# Nanobody variants against UPF0758 protein CT0611

The target was UPF0758 protein CT0611 from Chlorobaculum tepidum.

Target sequence: MNLKVKGARDVFEYMKGRIPDETKEHLFVLFLSTKNQILRHETITIGTLTASLIHPREIFKAAIRESAHSIILVHNHPSGDVQPSNADKQVTSILKKAGDLLQIELLDHVIVGNNDWFSFRDHALL

Starting nanobody sequence: QVQLQESGGGLVQPGSSLRLSCAASGFTFSDYFMQWVRQAPGKGPEWVSSINDSGSTTIYATSVKGRFSISRDNPSKTLYLQMNSLRPEDSAVYYCAKEYVYVSGTFSRGQGTQVTVSS

Here is the predicted structure of the unmutated complex.
């Protein structure tokens, strides 16, 4: 049974125990059904996030193959500080624009730390 | 079920202070991060500040950092926003928000309280 997400707290709970090496920055994409169930997640990058490492074609190719209705971005900050960087905002903007064109919505971007998270949607950044 | 009721807004002069309150019910308040979001006429919503469940971590939008202070009292299920050195650009309806709800595409928020800063 796939986890249904109602908001960013559910995304944070899903990611517990699913980050292979919490000392490194990871960016993940979650592929969602029409009922906001997580179909699966995929690691996009490991290491310092830059916009040049993001390839929307490959992300949305995977989303189409999964029959995803929407996607959520998730990444961790090993420091535990969940405030978004400029690179985080730039990556989010690129994937939002691509998702809008393909009608596969970027529902949220959730930055996870040790015991807290930052949601772009909760902060009206998306 | 979830109910959030903001209060404490008003009409004030630039440089004044106001303290907003938000009474919460219908959910376990102490389990949730809480936000203040504001919306001026003809503009989209603007996030103002957030506080984690215990109140130990607070974050602020750049436009209000150093002037506004968010706090919470979990026993009384109340969220606060202390607004100091108010400016005309702070004029907006201020909403207490629990979270963005993906299925509805909206914030779980109250009705808002109007803050108007004018000379």

Every structure and outcome described here came from a model's prediction, and none from an experiment.

Step 1. V101D+Y102Q sharply decreased predicted affinity relative to the starting nanobody, which remained the parent sequence. Binder V101 had only grazed target K6, but Y102 had nestled against target V5, K6, G7, I72 and D108, hydrogen bonding to D108 and the backbones of K6 and A8. The variant could not be placed reliably. Losing the aromatic ring seemed the likelier cause, though this step did not separate the swaps.

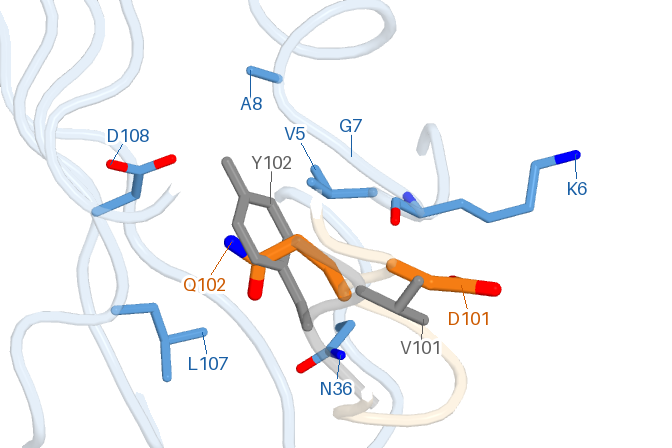
V101D+Y102Q near target K6, G7 and D108, with old side chains gray, new ones orange and target residues blue. These views use one predicted model apiece and draw its polar contacts as dashes; a bond that most other predictions lack is treated as absent in the text.

Step 2. With Y100W+V103D, predicted affinity increased, and both swaps entered the parent sequence. Binder W100 did what the tyrosine had done, resting against target R121 and D122 and bonding to D122 through its own backbone. Nearby in CDR3, V103 had merely brushed target N36, whereas D103 hydrogen bonded to it and formed a salt bridge with target K4. Binder Y32 also met target R9. The new charge pair plausibly helped, but the larger ring may have contributed too.

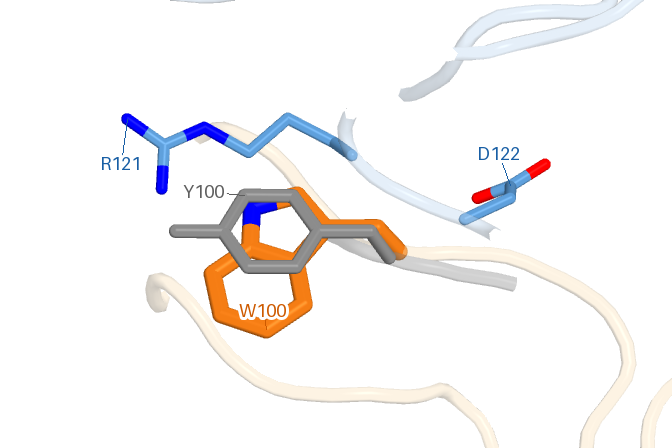
Y100W beside target R121 and D122.

Step 3. Q35Y+Y102W brought a large decrease in predicted affinity and was dropped. Binder Q35 had made only faint contact with target D122 and H123, while Y102 had been closely surrounded, with target V11 and L107 now among its neighbors. Tryptophan may have been too bulky for that site, but no trustworthy pose emerged to show which swap was responsible.

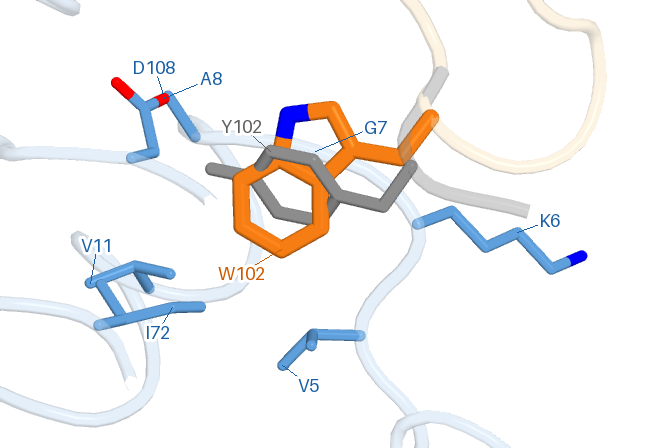
Y102W among target V5, V11, I72 and D108.

Step 4. Predicted affinity fell steeply with Y102F+D103V, so the parent sequence stayed. Phenylalanine kept the ring at binder position 102 but lacked the hydroxyl suited to bonding with target D108. Valine removed the charge that had paired with target K4. Either loss could have mattered, and the modelled placement was too uncertain to interpret.

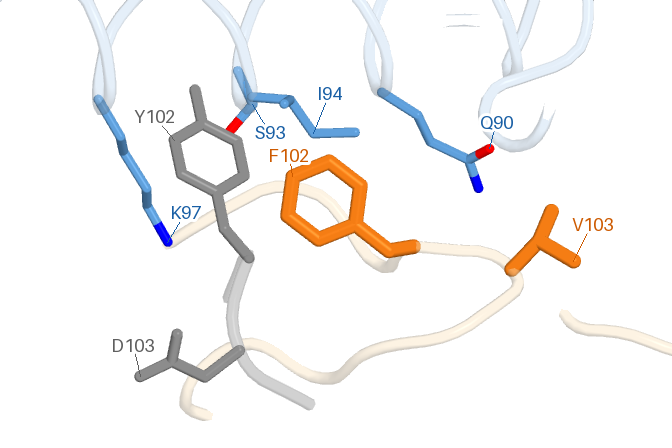
Y102F+D103V with target Q90, S93, I94 and K97, the old binder overlaid on the new pose.

Step 5. F33Y+D53H produced a large increase in predicted affinity and was carried forward. In CDR1, F33 had leaned on target D116 and W117. Tyrosine preserved that contact and added hydrogen bonds to D116 and the W117 backbone. In CDR2, D53 had held a negative charge close to target D116, whereas histidine lay against that residue and bonded to the backbone of target N115. Relief of repulsion and added hydrogen bonding were both reasonable explanations.

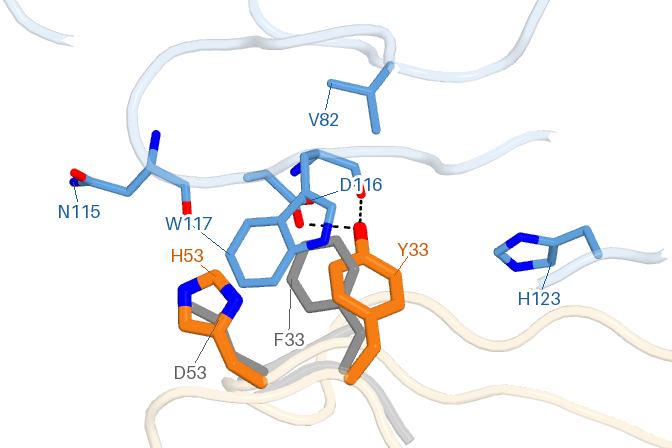
F33Y+D53H next to target N115, D116 and W117.

Step 6. Q35Y+E99L decreased predicted affinity and was set aside. Binder Y35 reached target D122 and H123 more fully than glutamine had, hydrogen bonding to D122. However, L99 gave up the glutamate's contact with target G7 and only skimmed K6 and D122. Elsewhere, binder D31 lost its packing and salt bridge with target R9, and H53 lost its bond to target N115. These losses apparently outweighed the local gain.

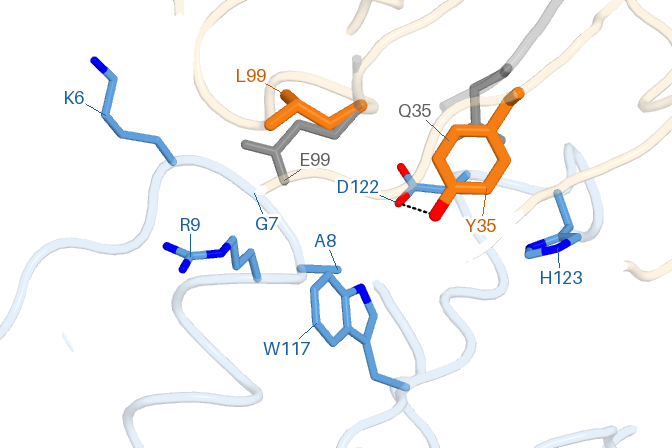
Q35Y+E99L with target G7, R9, D122 and H123.

Step 7. Q35I+E99H left predicted affinity about the same, and the parent sequence was retained. Binder I35 settled against target D122, which glutamine had hardly reached. H99 exchanged the glutamate's packing on target G7 for glancing contacts with K6, G7, A8 and D122, and binder S50 eased away from target H123. Small gains and losses may have cancelled.

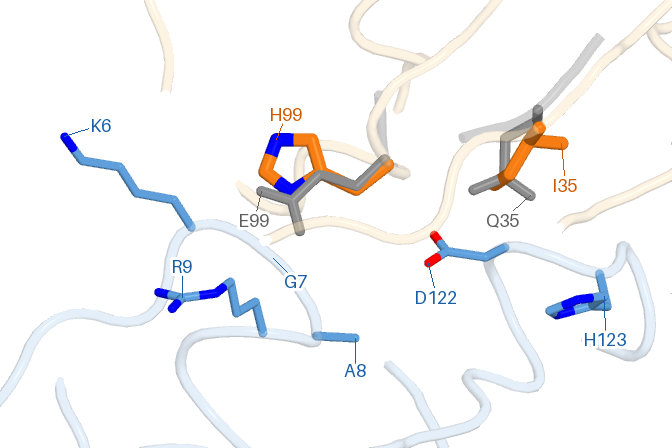
Q35I+E99H near target K6, G7, A8 and D122.

Step 8. After Q35H+T57Y, predicted affinity was essentially unchanged, and neither swap was kept. Both replaced residues that had scarcely met the target: H35 now lay against target D122 and H123, and Y57 touched and hydrogen bonded to target Q83. Binder Y33 shifted its packing from target W117 to F118 and bonded to Q83, while Y32 picked up W117. Meanwhile, binder D31 lost its backbone bond to target R9, and W47 its packing on target H123. The contacts seemed to have been redistributed without net benefit.

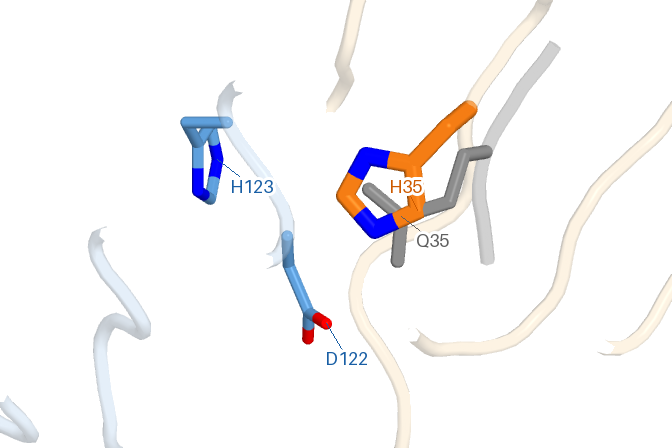
Q35H beside target D122 and H123.

Step 9. Y33M+H53N slightly increased predicted affinity, giving a new parent sequence. Binder M33 stayed against target W117 but lacked the tyrosine's hydrogen bonds and its contact with target D116. N53 preserved the bond to the target N115 backbone without the histidine's packing on D116. Since both positions only lost interactions, the contacts did not explain this small gain.

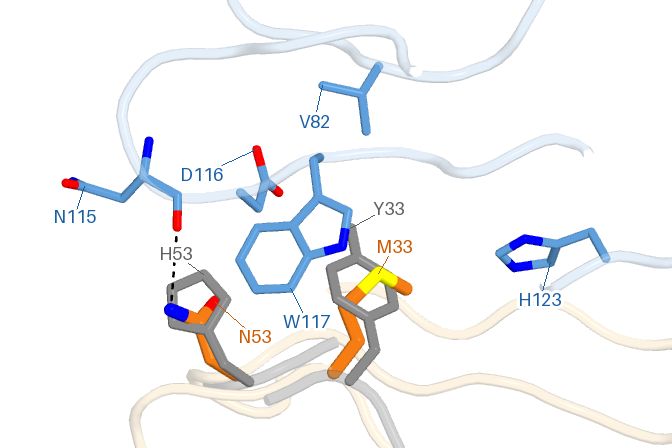
Y33M+H53N alongside target N115, D116 and W117.

Step 10. The single swap S50N greatly decreased predicted affinity and was discarded. Binder S50 had both hydrogen bonded to target H123 and fitted closely against it, while asparagine kept only a hydrogen bond. Farther away, binder D31 lost its packing and salt bridge with target R9, and N53 its bond to target N115. This suggested a tight spot where a modestly larger side chain could disturb the seating of the nanobody.

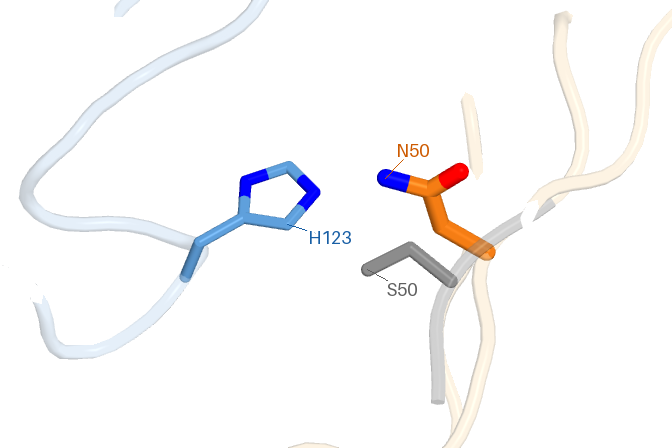
S50N next to target H123.

Step 11. Predicted affinity increased with M33H, which joined the parent sequence. Histidine kept methionine's contact with target W117 and restored hydrogen bonds to target D116 and the W117 backbone. Binder E99 also gained packing on target G7 and a bond to the R9 backbone, although Q35 lost its packing on target D122 and N53 its bond to target N115. Here the credit belonged to one swap, probably because a compact polar ring suited the adjoining acidic and aromatic residues.

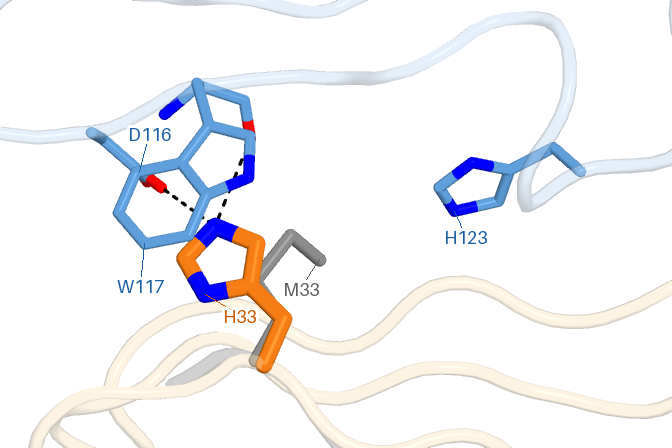
M33H with target D116, W117 and H123.

Step 12. Y102E caused a steep decrease in predicted affinity and was not adopted. No dependable complex was modelled once the tyrosine was gone. In its place, glutamate would have put a negative charge beside target D108 and among the hydrophobic V5, I72 and L107, with no ring to fill the space. That mismatch was a likely cause, and the step showed that changing binder position 102 alone could undo the predicted interface.

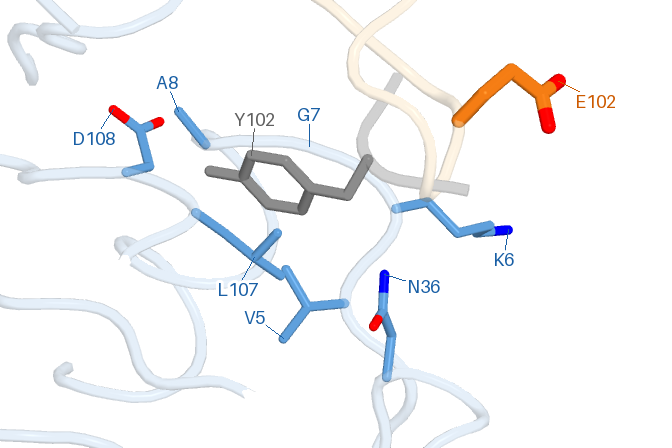
Y102E among target V5, G7, L107 and D108.

Step 13. V101D made no appreciable difference to predicted affinity, so the parent sequence kept its valine. Both side chains only grazed target K6. Binder Y102 gained a backbone hydrogen bond to target N36, while E99 came near the like charge of target D122. Although tested on a later parent sequence, this tolerance pointed to Y102Q as the damaging swap in step 1.

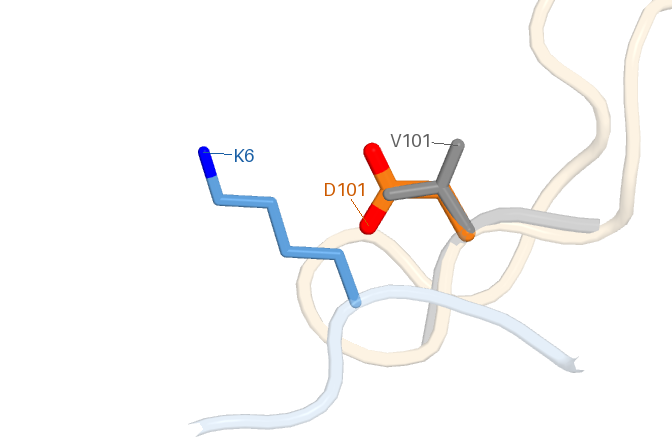
V101D beside target K6.

Step 14. A slight increase in predicted affinity followed I59Y+F107Y, and both swaps were kept. Binder I59 had contacted target Q83 and F118, whereas Y59 lay against F118 and H123. Y107 retained the phenylalanine's contact with target D122 and added a hydrogen bond to its backbone, presumably through the new hydroxyl. Binder W100 also regained packing on D122. Either tyrosine could have improved the fit around this target loop.

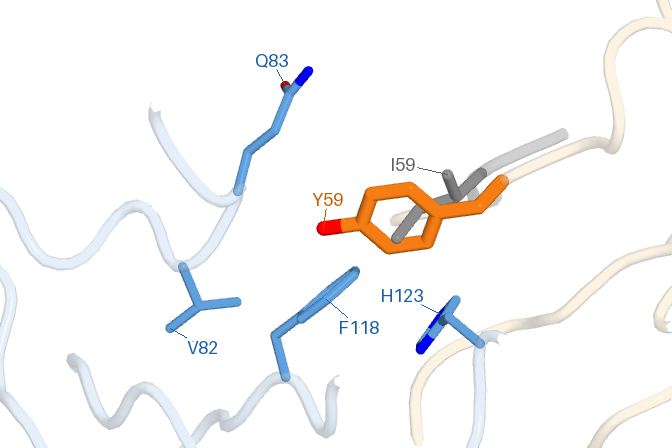
I59Y near target Q83, F118 and H123.

Step 15. H33L+N52Y decreased predicted affinity by a wide margin and was dropped. Binder L33 could not make the histidine's hydrogen bonds and only brushed target W117, D122 and H123. Y52 traded the asparagine's bond to target D116 for packing on D116 and W117 and a bond to the W117 backbone. Binder Q35 and S54 gained bonds to target D122 and D116, respectively, but Y59 lost its packing on target F118 and H123, as did E99 on target G7. The new contacts apparently could not replace the old arrangement.

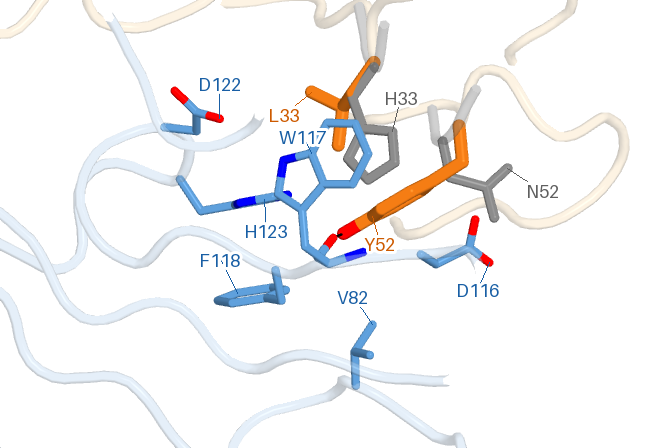
H33L+N52Y with target D116, W117, F118 and H123.

The best design overall came from step 14, with a predicted affinity far above that of the start. It carried F33H+D53N+I59Y+Y100W+V103D+F107Y, and its interface was modelled with confidence.

Final nanobody sequence: QVQLQESGGGLVQPGSSLRLSCAASGFTFSDYHMQWVRQAPGKGPEWVSSINNSGSTTYYATSVKGRFSISRDNPSKTLYLQMNSLRPEDSAVYYCAKEWVYDSGTYSRGQGTQVTVSS

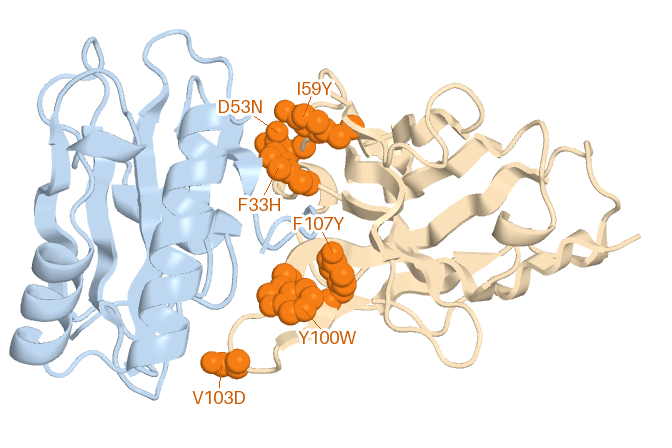
The whole final complex, with the target pale blue, the binder pale orange and side chains that differ from the start as orange spheres.

Above all, the predictions favored tyrosine at binder position 102, set among target V5, G7, I72 and L107 and hydrogen bonded to D108. Every variant that replaced it fared far worse, although only glutamate was tested alone. Around it, the favored CDR3 had an aspartate at 103 facing target K4, a glutamate at 99 along the target backbone from G7 to R9, and aromatic residues at 100 and 107 against target D122.

Opposite target D116 and W117, the predictions favored a hydrogen-bonding histidine at binder position 33, accompanied by neutral polar residues at 52 and 53. They also preferred the small serine at 50, which met target H123 together with binder W47 and Y59, and an arrangement that left binder D31 paired with target R9.

By these predictions, the clearest things to avoid were glutamate at binder position 102 and asparagine at 50. Paired swaps also argued against an acid at 53, leucine at 33 with tyrosine at 52, and tyrosine at 35 with leucine at 99. Variants that added contacts at 35 or 57 brought no increase in predicted affinity.